Nanobody variants against UPF0146 protein MJ0688

The target was UPF0146 protein MJ0688 from Methanocaldococcus jannaschii.

Target sequence: MNVKIIVEFIKKFAEENNCKKIAEIGIGFKFDVARELSKYFDLIAIDINEKAIEKAKLLGLNAYKDDLFNPNISLYKNIDLIYSIRPPRDLQPYILDLSKKVNANLIIRPLLNEMPIKELKLKNYKGEVFYIKEKQI

Starting nanobody, numbered sequentially along the chain: QVQLVESGGGLVQAGGSLRLSCAASGFTFSSYGMGWYRQAPGKQRELVAAIYSGGETLYADFVEGRFTISRGNAKNTVYLQMNSLSVEDTAVYYCATETYTEGYDDTRYWGQGTQVTVSS

Every structure and binding outcome here was computed, and none was measured.

Round 1. With E56D, the predicted affinity for the target stayed about where it was. Binder E56, in CDR2, lay against target M115, and the shorter aspartate kept both that contact and the negative charge. Nearby, binder Y52 gained a hydrogen bond to target Y131. The extra length of glutamate seemed to matter little. The starting design remained the template, the best design so far on which each change was made.

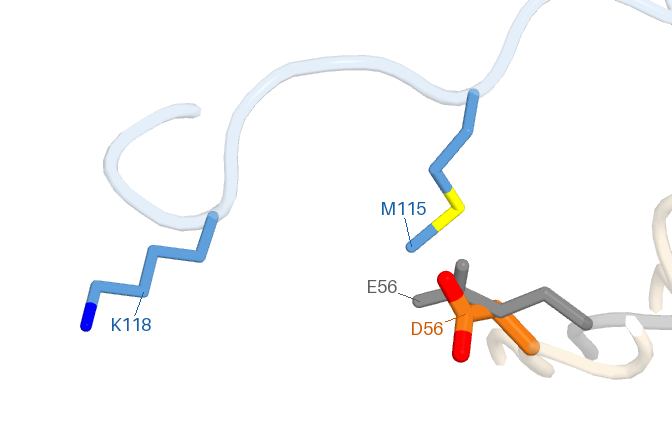
E56D with target M115 and K118, showing the old side chain in gray, the new one in orange and target residues in blue. Dashes in these pictures mark polar contacts in a single prediction; the description keeps to bonds found in a majority of the models.

Round 2. Once R108T was made, the modelled interaction was about as strong as in the template. Binder R108, in CDR3, had hydrogen-bonded to the backbone of target G127 while sitting close to the like charge of target R109. Threonine removed that charge and bonded to the backbone of target M1 instead. The pose shifted, and contacts with target M115, V129 and Y131 were lost, which may have offset any relief from repulsion. The change was not kept.

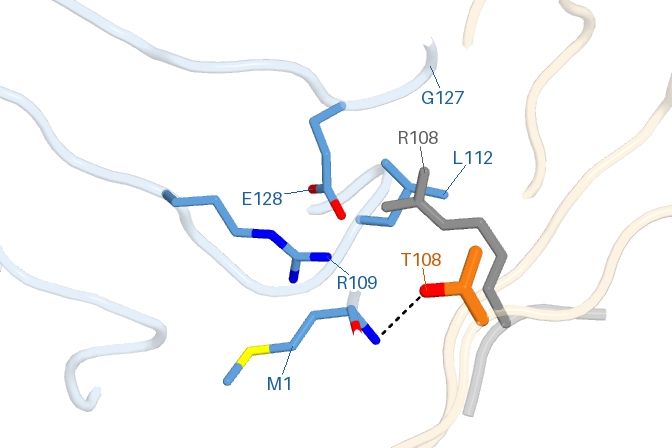
R108T with target M1, R109, L112, G127 and E128.

Round 3. E98V was expected to weaken binding greatly. Binder E98, in CDR3, had formed a salt bridge with target R109, rested against target L111 and L112, and hydrogen-bonded to the L112 backbone. A valine side chain can make neither polar interaction, a plausible reason for the drop. The variant could not be placed reliably on the target, so its contacts were unknown, and E98 stayed.

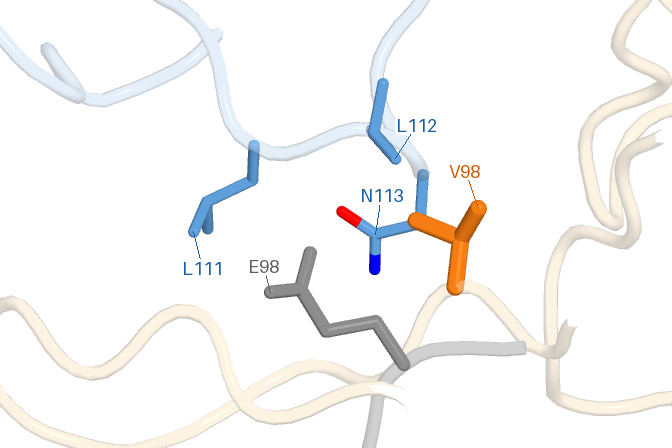
E98V with target L111, L112 and N113, the old binder laid onto the new pose.

Round 4. R108Y, computed against the template, came out slightly positive for binding. Tyrosine gave up the bond to target G127, but it touched target M1 and L112 and hydrogen-bonded to target R109 and E128. A neutral ring with a hydroxyl probably suited this partly greasy, partly charged patch better than another positive charge. Binder D106 lost its salt bridge with target R109, perhaps limiting the gain. R108Y entered the template.

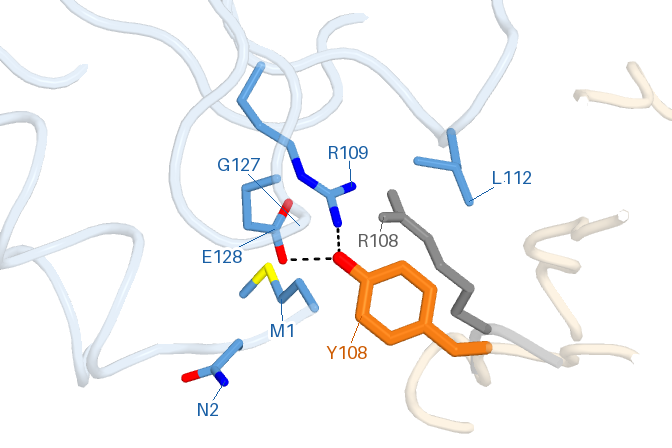
R108Y with target M1, N2, R109, L112, G127 and E128.

Round 5. Following E98L, the complex showed severely impaired binding in the prediction. In the new template, binder E98 still paired with target R109 and bonded to the backbones of target M1 and L112. Leucine is closer to glutamate in size than valine is, yet it too gave no dependable binding mode. This suggested that the trouble lay in lost polarity more than lost bulk. The change was dropped.

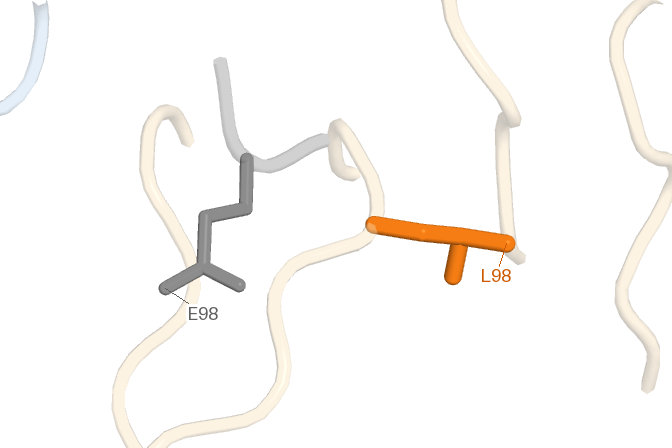
E98L, the old binder laid onto the new pose, with no target residue near enough to draw.

Round 6. Next to the template, the L58H variant was predicted to bind worse. Binder L58, in CDR2, had nestled against target L122 and Y131, whereas histidine met only target P116. Salt bridges appeared from binder E56 to target K118 and from binder D61 to target K121, but they apparently did not make up for the lost hydrophobic contacts. The template kept L58.

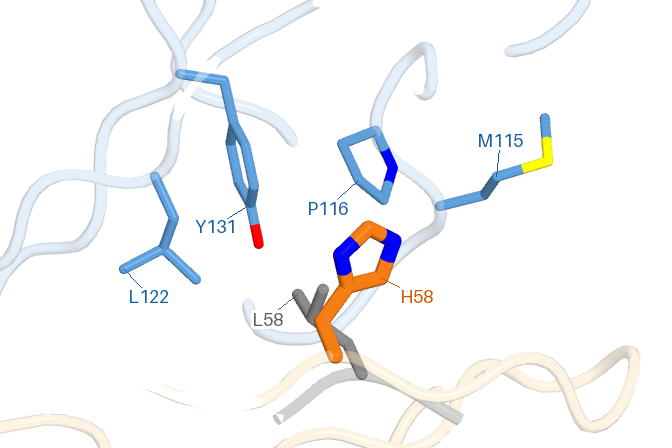
L58H with target M115, P116, L122 and Y131.

Round 7. With L58F, the predicted affinity fell. Phenylalanine held on to target L122 but exchanged target Y131 for M115. Elsewhere, binder E46 left target N124 and binder E98 lost its bond to the target M1 backbone, although other CDR3 residues gained contacts. Hydrophobicity alone did not seem sufficient here, and a rigid ring, as with histidine, may have fitted poorly. The change was set aside.

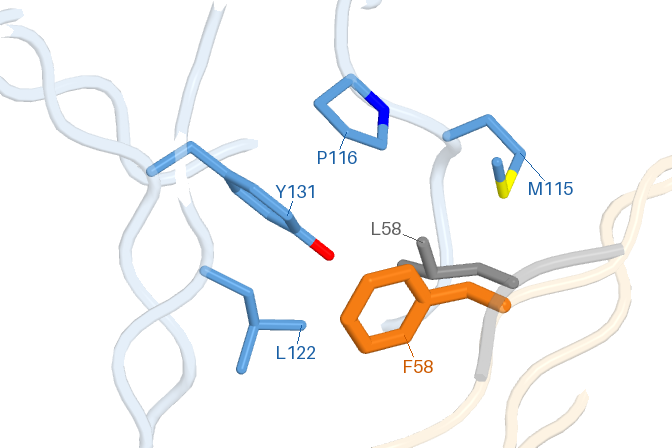
L58F with target M115, P116, L122 and Y131.

Round 8. Once L58R was made, the modelled interaction was slightly strengthened. In place of leucine's contacts with target L122 and Y131, arginine lay along target P116 and K118 and hydrogen-bonded to the P116 backbone. Binder Y52 also reached that proline. The long, flexible side chain may have helped by making a backbone bond that neither ring had made. L58R joined R108Y in the template.

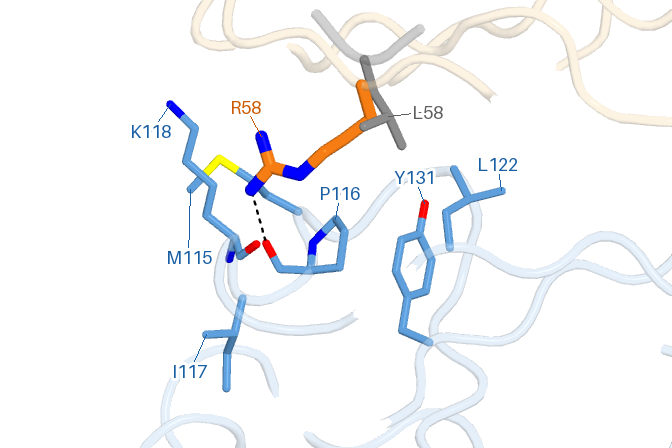
L58R with target M115, P116, I117, K118, L122 and Y131.

Round 9. G33T was expected to weaken binding. Binder G33, in CDR1, had only grazed target L112 and N113. Threonine made fuller contact with N113, and binder Y37 engaged both residues. However, binder E98 lost its salt bridge with target R109, and binder R45 lost its backbone bond to target G127. The branched side chain may have been too bulky to fit without disturbing the surrounding interface. The template was unchanged.

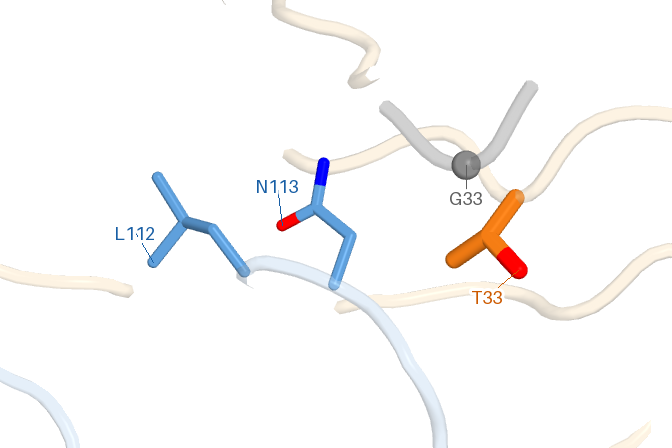
G33T with target L112 and N113.

Round 10. S31L, computed against the template, came out about flat for binding. Serine and leucine alike sat at the fringe of CDR1, hardly reaching target N113, so the added hydrophobic surface had little to cover. In CDR3, binder Y100 gained a hydrogen bond to target K30 while binder D105 lost its salt bridge to the same lysine. S31 was retained.

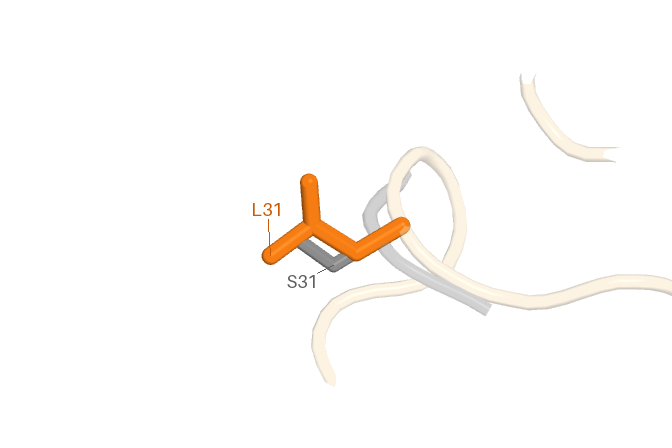
S31L, with no target residue near enough to draw.

Round 11. Following G33A, the complex showed greatly improved binding in the prediction. Where glycine had made only glancing contact, alanine settled against target L112 and N113 and formed a backbone hydrogen bond with N113. Binder E98 and Y108 gained bonds to the backbones of target N113 and L112, respectively, and binder D61 paired with target K123. Some contacts of binder R45 and Y52 were lost. A methyl group may have filled a space too tight for threonine while also restricting the flexible backbone. G33A was carried forward with L58R/R108Y.

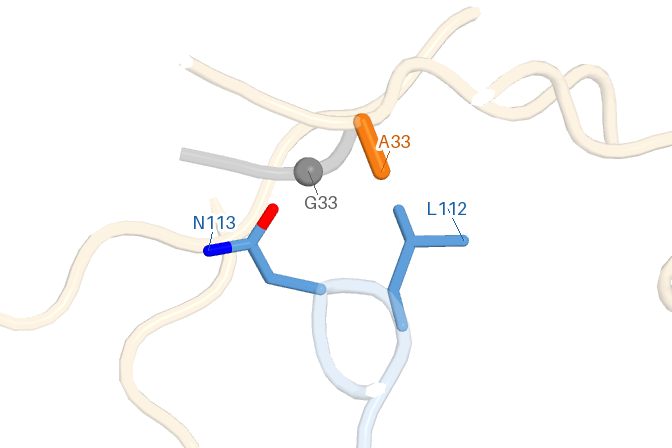
G33A with target L112 and N113.

Round 12. Next to the template, the Y32S variant was predicted to bind worse. Neither tyrosine nor serine at this CDR1 position did more than brush target N113, and binder E98 actually gained interactions with target L112 and N113. The contacts did not explain the decline. The ring might have supported the binder's own loop shape. Y32 stayed.

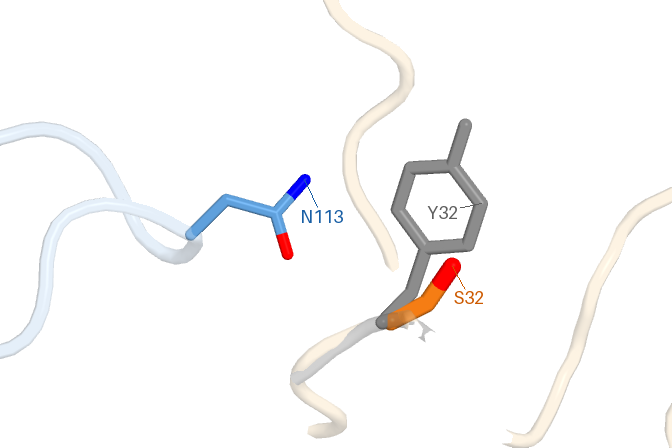
Y32S with target N113.

Round 13. With Y32H, the predicted affinity remained about the same. Histidine, like tyrosine, scarcely met target N113, while binder E98 engaged that residue more closely. Together with the serine result, this was consistent with a structural role for a ring at binder position 32. The change was not adopted.

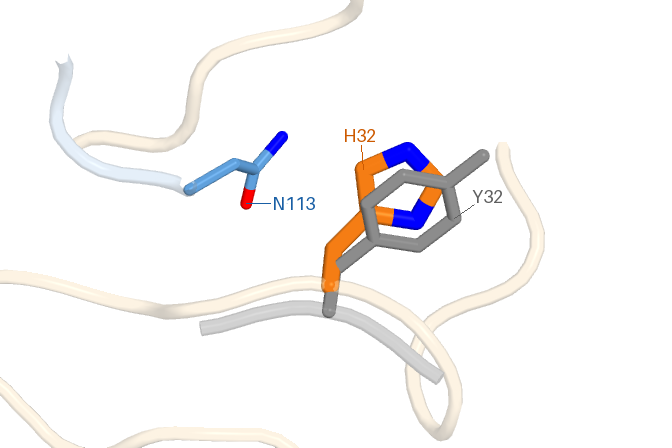
Y32H with target N113.

Round 14. Once E98K was made, the modelled interaction was preserved at about the template's level. By now binder E98 had no salt bridge with target R109, and it touched target L111 and bonded to the target N113 backbone. Lysine lay against both L111 and N113. Binder D106 regained its salt bridge with target R109 and binder Y52 bonded to the target L112 backbone, perhaps compensating as binder A33 lost its contacts. Position 98 may have needed a long, polar side chain more than a negative charge, although valine and leucine had been tested on earlier templates. E98 was kept.

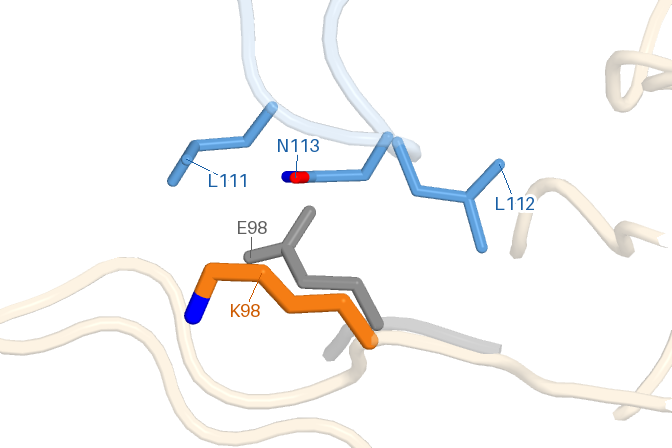
E98K with target L111, L112 and N113.

The best design overall was G33A/L58R/R108Y, from round 11. It was predicted to bind far better than the start, and its interface was modelled with confidence.

Final sequence: QVQLVESGGGLVQAGGSLRLSCAASGFTFSSYAMGWYRQAPGKQRELVAAIYSGGETRYADFVEGRFTISRGNAKNTVYLQMNSLSVEDTAVYYCATETYTEGYDDTYYWGQGTQVTVSS

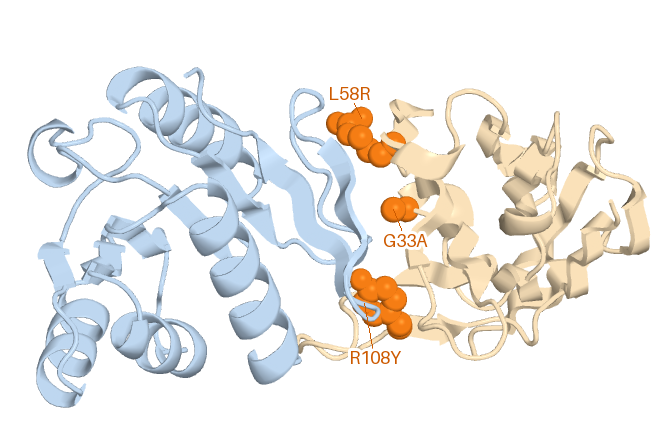
The whole final complex, with the target in pale blue, the binder in pale orange and the G33A/L58R/R108Y side chains as orange spheres.

Taken together, the predictions favored a binder that fitted closely against the target loop from L111 to K118 and hydrogen-bonded to its backbone. On the binder, that meant a small alanine at 33, which gave the largest gain, with slighter benefits from a flexible arginine at 58 and a neutral tyrosine at 108. They also favored a long, polar residue at 98 and a ring at 32, while the changes tried at 31 and 56 made little difference.

Several binder positions that were never varied carried the rest of the final interface. Y52 and Y100 met the same target loop, and D105 paired with target K30 and R86. Framework residues Q44, E46, L47 and D61 covered target K121 to N124, K126 and V129.

The predictions argued against valine or leucine at binder position 98, histidine or phenylalanine at 58, threonine at 33 and serine at 32.